Designing a minibinder against CheW

The surface that this binder covers on the chemotaxis protein CheW from Clostridia is made mostly of beta strands, together with a short loop. It offers hydrophobic side chains to pack against, polar and charged groups among them, and backbone atoms available for hydrogen bonds. The binder, 80 residues long, meets this surface mainly with its second and third helices. Every structure and binding outcome described here is computed rather than measured.

Target sequence: MDTMQLVIFRLDDQEYGVNIFNVNEIVPYALPTKIPNLPVYIEGVLNLRGSVIPVINLRKKFNLEDSAVNDRTRIIVSNNEGKTAGFVVDEASEVLTIDKDSIEQVSDVVSNISRRYIEGIGKKEGGEMFILLNIKELYSE

Starting binder sequence: GMTRKERMREVLEIALEFLEEYADEGNELPKLLAKELKKILENPDSTEEEFKNFLEVLYYVRPYGNEEAKEMLKEVLEEQ

The predicted pose of the binder on its target:
């Protein structure tokens, strides 16, 4: 009844979801132009059809090991409160429709990323779980 | 006549065609949307509310320059 659509993406063996409301487009990885004196998790900037946006390495933001770029690497172009940024992910695999009430909030999520980024835990029809991300925290810091 | 759910289905089927033919080479999101929409339309248990939520995504959130679909979505949503 109360459903939402999520873009599902992967870092290593873990799937994550973001509300499709916050996703403008999904594009293949392109090498960002480096800018001096930015936080280490900002890889640089890209020019996307005349708009210059920061490109954020989510692995670094989540304190995960970095990984080599390959043919599956994507940039999720996101928006949050008027700010546009690109997030580098290992793969962007699907749009998923899920019942809002099926998202579980847990106080001690078993995960290798900080709880600040976690809105909740969802489960796909096959039983595979994903982490629903708190998009506002991705833009913080 | 057609029920409201049947009208929503008809609009979503047309929107699916436009998503599948979307030609912005860099943006893969329409393809992923089309794949999920096809699953929703093929599932006999899909509800009118699921159809409505998908229509709202296609009209308000990600209207990929598809003017025919936008106009049809607007008409269905305004029938409230």
């Amino acid at each position: 009844m109360d459903t939402m659509q999520l873009v599902i993406f992967r870092l290593d063996d873990q799937e994550y979801g973001v509300n499709i409301f916050n996703v403008n487009e999904i594009v293949p990885y392109a090498l960002p132009t480096k800018i001096p004196n930015l936080p280490v998790y900002i890889e640089g900037v890209l020019n996307l059809r005349g708009s210059v946006i920061p490109v954020i390495n989510l692995r670094k933001k989540f304190n995960l090991e970095d990984s080599a770029v390959n043919d599956r690497t994507r940039i999720i172009v996101s928006n949050n409160e008027g700010k546009t940024a690109g997030f580098v992910v290992d793969e962007a695999s699907e749009v998923l429709t899920i019942d809002k009430d099926s998202i579980e909030q847990v106080s001690d999520v078993v995960s290798n990323i900080s709880r600040r980024y976690i809105e909740g835990i969802g489960k796909k029809e096959g039983g595979e779980m994903f982490i629903l991300l708190n998009i506002k925290e991705l833009y913080s810091e | 006549g057609m029920t409201r759910k049947e009208r929503m289905r008809e609009v979503l089927e047309i929107a699916l065609e436009f998503l599948e033919e979307y030609a912005d080479e860099g943006n893969e999101l329409p393809k992923l949307l089309a794949k999920e929409l096809k699953k929703i339309l093929e599932n006999p248990d899909s509800t009118e509310e699921e159809f409505k939520n998908f229509l709202e995504v296609l009209y308000y959130v990600r209207p990929y320059g598809n003017e025919e679909a936008k106009e049809m979505l607007k008409e269905v949503l305004e029938e409230q």

Each variant is built on, and compared with, the best design so far, called the baseline.

Within the binder, changing Leu29 to Glu, Val57 to Thr and Tyr64 to Phe greatly decreases predicted affinity. In the baseline, Leu29 in helix 2 rests against target Glu25 and Ile26, Val57 in helix 3 meets target Gln5 and Ile20, and the loop residue Tyr64 has no steady contact. The variant cannot be placed reliably on CheW. Making two hydrophobic contact residues more polar is a plausible cause, but the three effects cannot be separated.

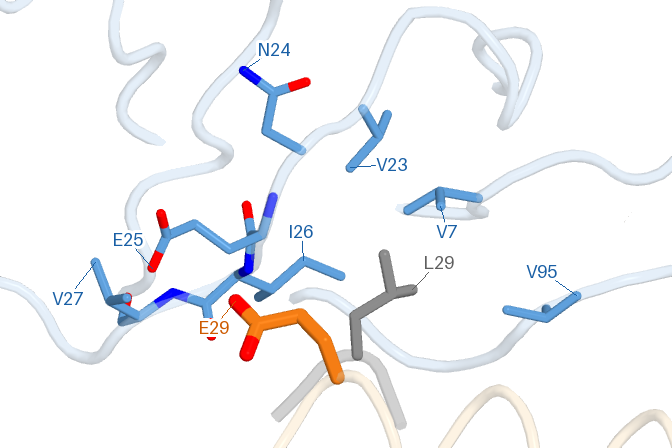
Leu29 to Glu, overlaid on the baseline pose, with the old side chain in gray, the new one in orange, and target residues including Glu25 and Ile26 in blue. Here and below, any dashes link polar atoms that lie close in one sampled model; the text counts only contacts that most of the models share.

The predicted outcome of Gly26 to Arg with Leu33 to Met is a gain in binding. Binder position 26, in a loop, only grazes target Ile26, Val27 and Pro28 with either residue. In helix 2, Leu33 touches target Ile20 and Val95, whereas Met33 keeps only Ile20, and binder Ile40 also loses contact with target Thr97. These contacts do not explain the gain, and neither replacement can be credited alone. Both enter the baseline.

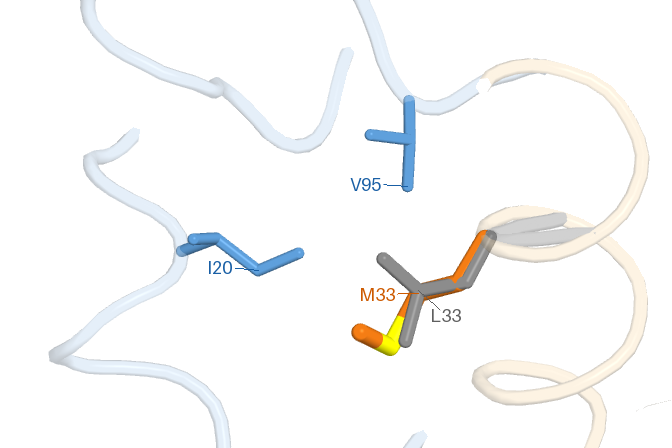
Leu33 to Met, with target Ile20 and Val95.

Consider Asn27 to Leu, which is predicted to worsen binding sharply. Asn27, in the loop before helix 2, lies against target Glu25 and hydrogen bonds to the backbone of target Ile26. Leucine makes no steady contact, and the neighboring backbone bond from binder Glu28 to target Ile26 disappears too, although binder Ile40 regains target Thr97. The asparagine amide probably helps hold this segment against the target strand, and it is retained.

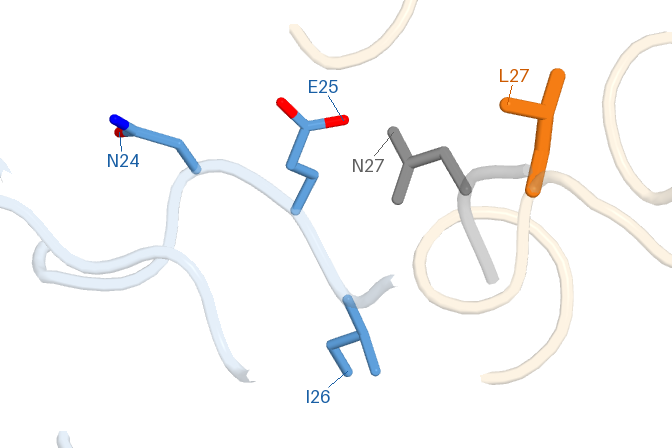
Asn27 to Leu, with target Asn24, Glu25 and Ile26.

Within helix 2, changing Leu29 to Ile and Glu36 to Ile strongly decreases modelled affinity. In this baseline, Leu29 contacts target Val23, Glu25 and Ile26. Glu36 lies along target Val95 and Leu96 and hydrogen bonds to both the backbone and side chain of Thr97. No dependable bound arrangement emerges for the variant. An isoleucine side chain cannot make those bonds, and its branching near the backbone may fit poorly at position 29, so either replacement could be responsible.

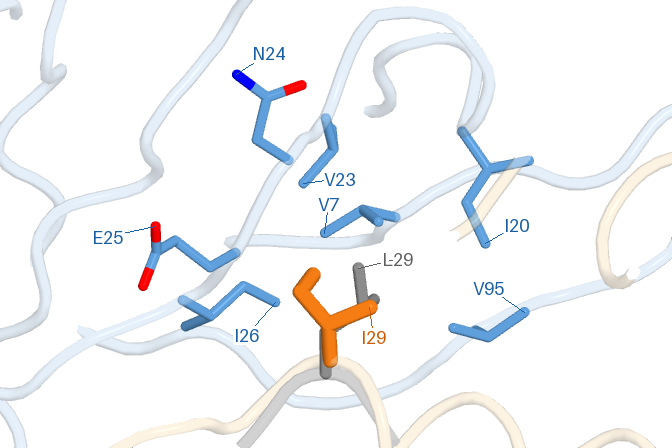
Leu29 to Ile, overlaid on the baseline pose near target Val23, Glu25 and Ile26.

The computed outcome of Leu29 to Gln alone is a large loss of binding. Without the leucine against target Val23, Glu25 and Ile26, the binder has no well-defined position on CheW. Glutamine is of roughly similar size but ends in a polar amide, which suggests that the site needs hydrophobic character as well as volume.

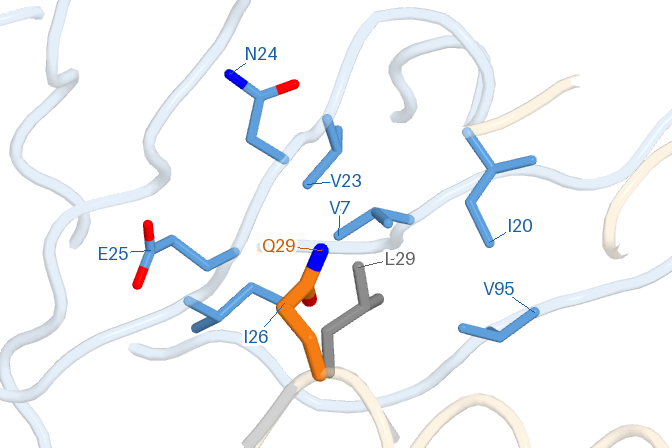
Leu29 to Gln, overlaid on the baseline pose near target Ile20, Val23 and Ile26.

Consider Leu29 to Tyr with Glu49 to Lys, a pair expected to make binding much worse. Binder Glu49 in helix 3 sits near the similarly charged target Asp2, so lysine could in principle relieve a repulsion. However, the model yields no trustworthy complex in which to see this. The tyrosine ring may be too bulky for the leucine's place beside target Val23 and Ile26, though this variant does not isolate it.

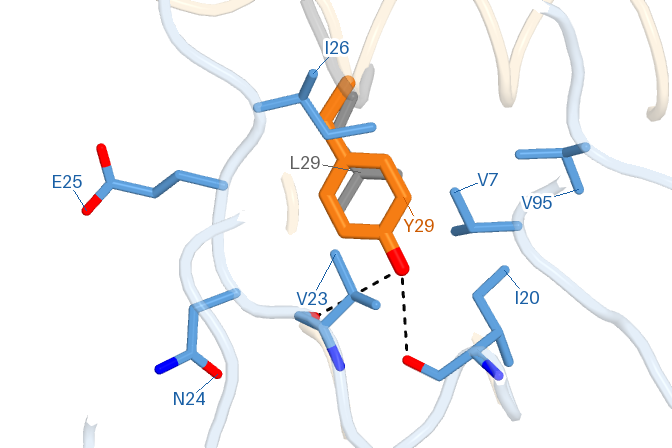
Leu29 to Tyr, among target residues including Val7, Val23 and Ile26.

Within the binder, the Leu29 to Arg replacement greatly lowers predicted affinity. The leucine's contacts with target Val23, Glu25 and Ile26 again give way to an uncertain placement of the whole binder. The negative charge of target Glu25 might seem to invite arginine, but the cost of putting a long, charged side chain among hydrophobic groups probably outweighs any attraction. Leu29 stays.

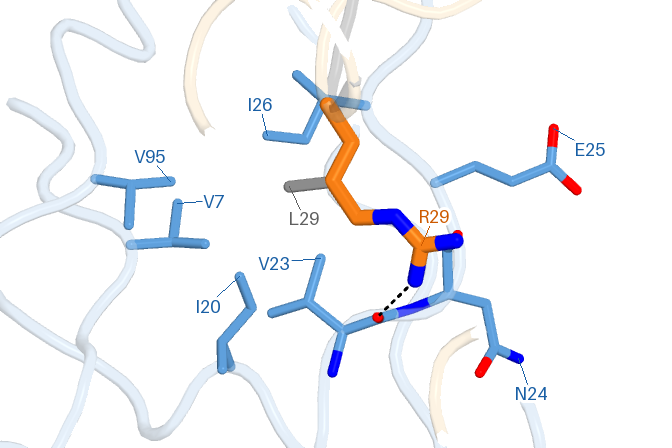
Leu29 to Arg, near target Val23, Glu25 and Ile26.

The predicted outcome of Glu28 to Ile is a gain in binding. At the start of helix 2, Glu28 touches target Arg74 and forms a salt bridge with it. Isoleucine gives this up, keeps the backbone hydrogen bond to target Ile26, and adds packing against that same residue. Binder Glu50 also comes into contact with target Thr3. Hydrophobic packing beside a backbone bond may be worth more here than a salt bridge, which must compete with water. Ile28 joins the baseline.

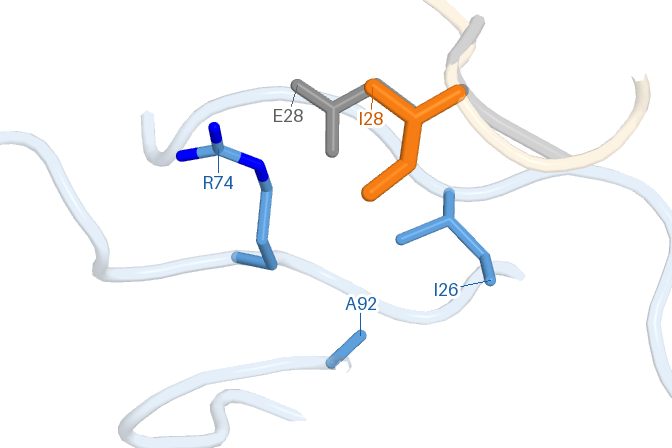
Glu28 to Ile, with target Ile26, Arg74 and Ala92.

Consider Asn53 to Asp in helix 3, which leaves predicted binding about where it is. Both residues hydrogen bond to the backbone and side chain of target Thr3, and aspartate also packs against it. Elsewhere, binder Leu29 gains target Ile20 while binder Glu50 loses Thr3. The two similarly shaped side chains seem to do the same job, and the baseline keeps asparagine.

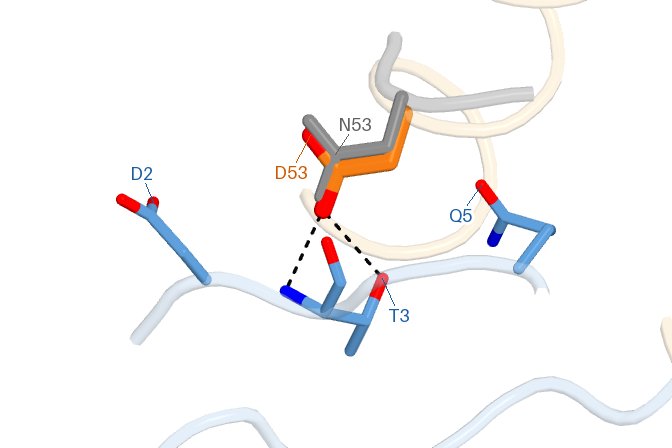
Asn53 to Asp, with target Asp2, Thr3 and Gln5.

Within helix 3, the Val61 to Phe replacement does not appreciably alter computed affinity. Valine only brushes target Ile20, Phe21 and Val23, while the larger ring settles against Ile20, Val23 and Asn24. There is apparently room for a ring, but filling it with nonpolar bulk brings no clear benefit. The replacement is not kept.

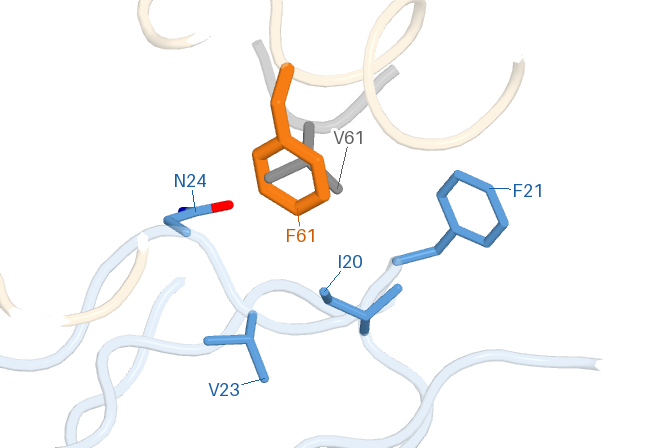
Val61 to Phe, with target Ile20, Phe21, Val23 and Asn24.

The modelled outcome of Leu29 to Gly with Leu32 to Ile is a large loss of binding. These helix 2 leucines contact two target strands, Leu29 at Glu25 and Ile26, and Leu32 at Ser93 and Glu94. The variant finds no reliable placement. Glycine removes a packing side chain and tends to destabilize helices, which could account for the result, although Ile32 may contribute.

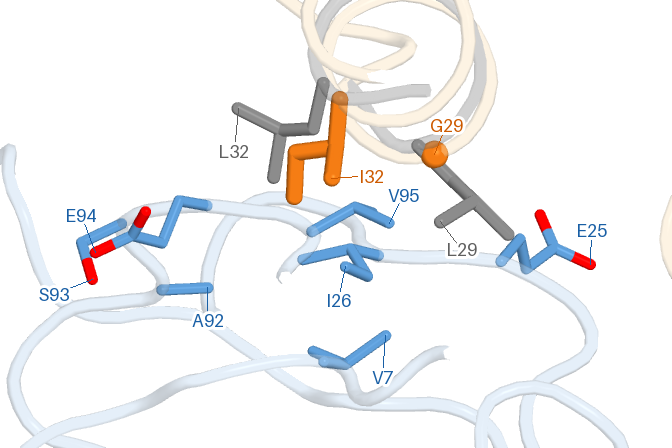
Leu29 to Gly and Leu32 to Ile, overlaid on the baseline pose near target Glu25, Ile26, Ser93 and Glu94.

Consider Phe54 to Arg in helix 3, which is predicted to worsen binding. Phenylalanine lies against target Gln5, whereas arginine touches and hydrogen bonds to target Thr97. Binder Glu36 gains a bond to target Gln5 but loses its contact with Leu96 and its bond to the Thr97 backbone. Arginine may therefore be disturbing a useful arrangement, at a cost not repaid by binder Glu49 no longer lying near target Asp2. Phe54 stays.

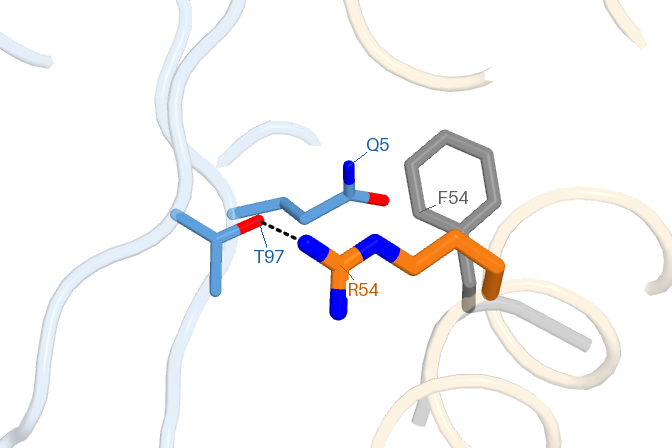
Phe54 to Arg, with target Gln5 and Thr97.

Within the binder, the Asn53 to Pro replacement decreases expected affinity. Proline touches target Thr3 and Gln5 but loses the asparagine's hydrogen bonds to Thr3. The surroundings shift as well: binder Glu49 gains contact with target Met1 and a backbone hydrogen bond to Thr3, binder Glu50 leaves Thr3, and binder Arg26 approaches the similarly charged target Arg49. The lost bonds and proline's tendency to distort a helix are both likely causes, and the baseline stands.

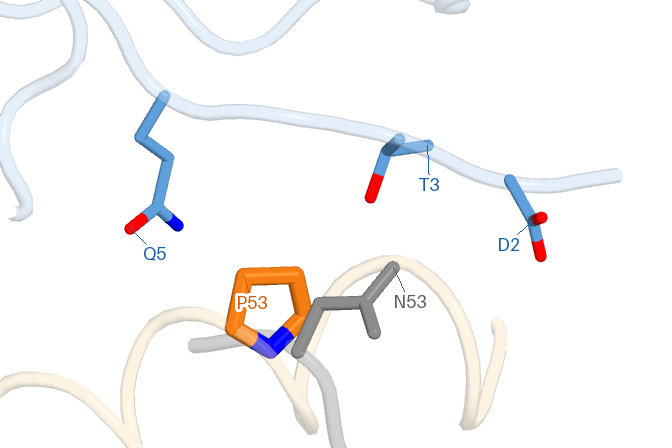
Asn53 to Pro, with target Asp2, Thr3 and Gln5.

The predicted outcome of Arg26 to Pro with Tyr60 to Lys is no real change in binding. Proline in the loop skims target Ile26, Val27 and Pro28 just as arginine does. In helix 3, lysine preserves the tyrosine's packing against target Phe21, presumably through the hydrocarbon part of its side chain. Neither replacement is carried forward.

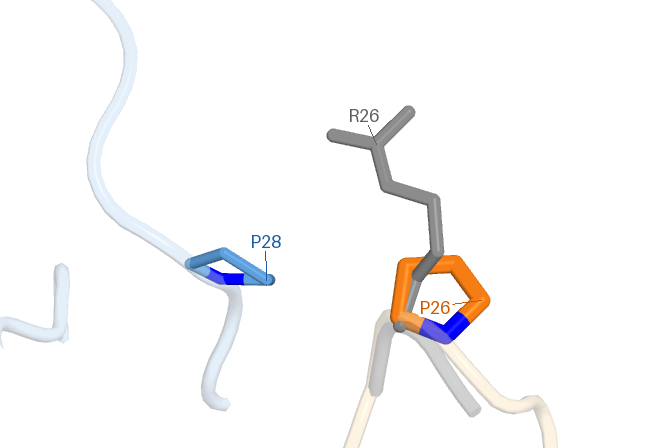
Arg26 to Pro, with target Pro28.

Consider Val61 to His, which improves binding in the model. Where valine makes only glancing contact, histidine rests against target Ile20 and hydrogen bonds to the backbone of Val23. Neighboring binder Tyr60 gains hydrogen bonds to target Asn79 and the backbone of Phe21. Since phenylalanine adds packing here without a gain, the new polar interactions are the likelier explanation. His61 enters the baseline.

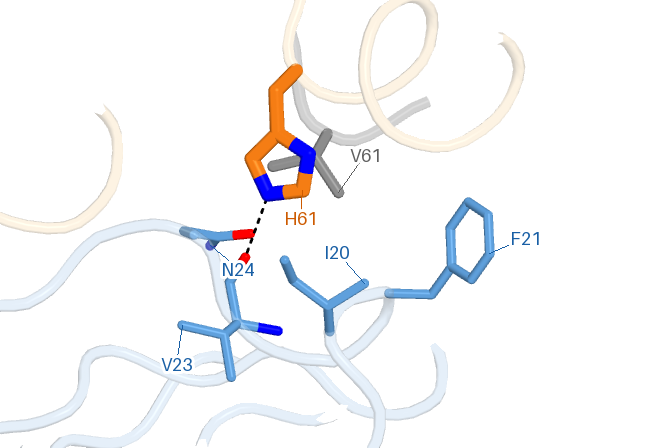
Val61 to His, with target Ile20, Phe21, Val23 and Asn24.

Within the binder, the Phe54 to Ala replacement leaves predicted affinity essentially unchanged. Alanine loses the contact with target Gln5 and finds no other steady partner. Binder Leu29 gains target Val23, while binder Ile40 loses target Thr97, Glu50 loses target Thr3, and Asn53 loses its bond to the Thr3 backbone. The ring thus seems dispensable, suggesting that the loss with arginine comes from what arginine introduces. Alanine is not adopted.

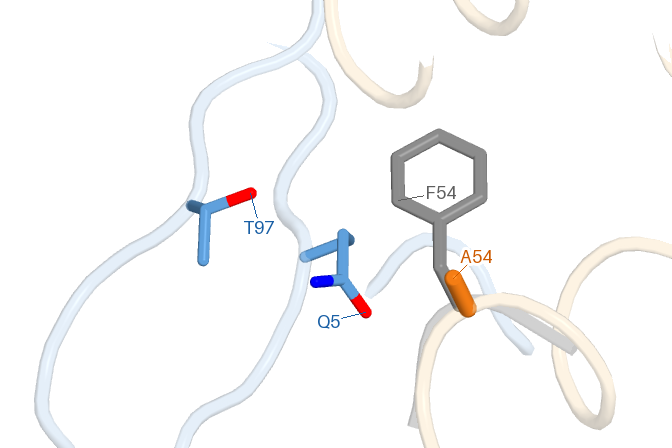
Phe54 to Ala, with target Gln5 and Thr97.

The computed outcome of Phe18 to Ile, Asp45 to Glu and Asn53 to Ser together is a gain in binding. Binder positions 18, in helix 1, and 45, in a loop, have no steady target contact before or after. Ser53 exchanges the asparagine's hydrogen bonds to target Thr3 for packing on that residue and a hydrogen bond to Gln5, while binder Glu50 loses Thr3. Serine is the only one of the three at the interface, but the others could act through the binder's fold, so the credit belongs to the group. All three are kept.

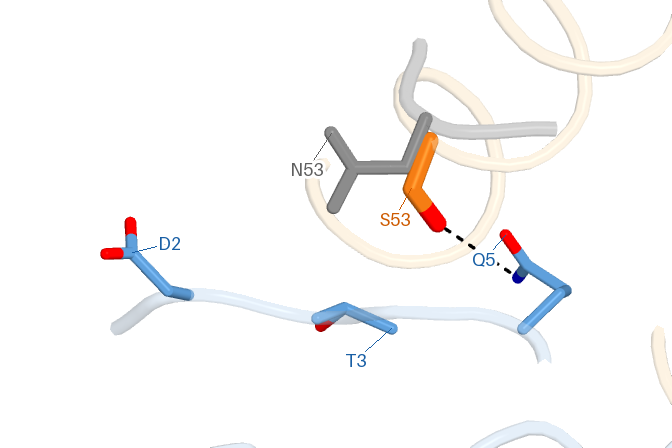
Asn53 to Ser, with target Asp2, Thr3 and Gln5.

This variant is the best design overall and is predicted to bind far better than the start. It carries Phe18 to Ile, Gly26 to Arg, Glu28 to Ile, Leu33 to Met, Asp45 to Glu, Asn53 to Ser and Val61 to His.

Final binder sequence: GMTRKERMREVLEIALEILEEYADERNILPKLMAKELKKILENPESTEEEFKSFLEVLYYHRPYGNEEAKEMLKEVLEEQ

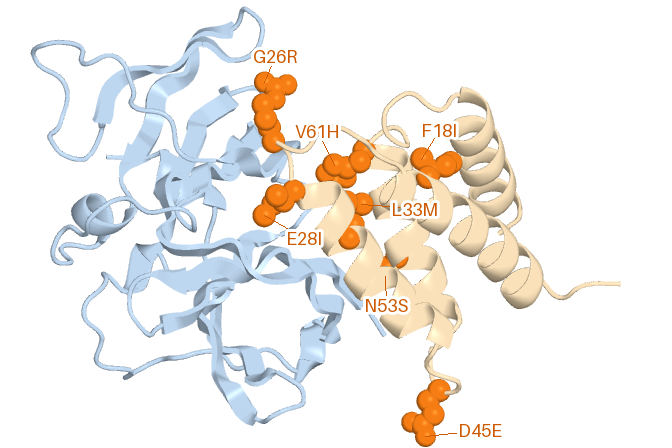
The final complex, with the target in pale blue, the binder in pale orange, and side chains that differ from the start as orange spheres.

Against the target strand bearing Glu25 and Ile26, the predictions favor a hydrogen-bonding asparagine at binder position 27, a hydrophobic isoleucine at 28 and leucine at 29. Every variant lacking Leu29 fares far worse, although only glutamine and arginine are tested alone. Further along helix 2, the favored design sets Met33 against target Ile20 and runs Leu32, Glu36 and Ile40 along the target strand from Ser93 to Thr97, with the glutamate supplying hydrogen bonds.

On helix 3, the predictions favor a small polar residue at position 53 facing target Thr3 and Gln5, and histidine at 61 reaching the backbone of target Val23, with Val57 and Tyr60 retained for packing around target Ile20 and Phe21. Binder positions 26 and 60 appear to tolerate some change, and 54 accepts alanine. The models argue against polar or charged residues at 29, leucine at 27, proline at 53 and arginine at 54. Overall, they favor well-fitted hydrophobic side chains placed beside hydrogen bonds to the backbone of CheW.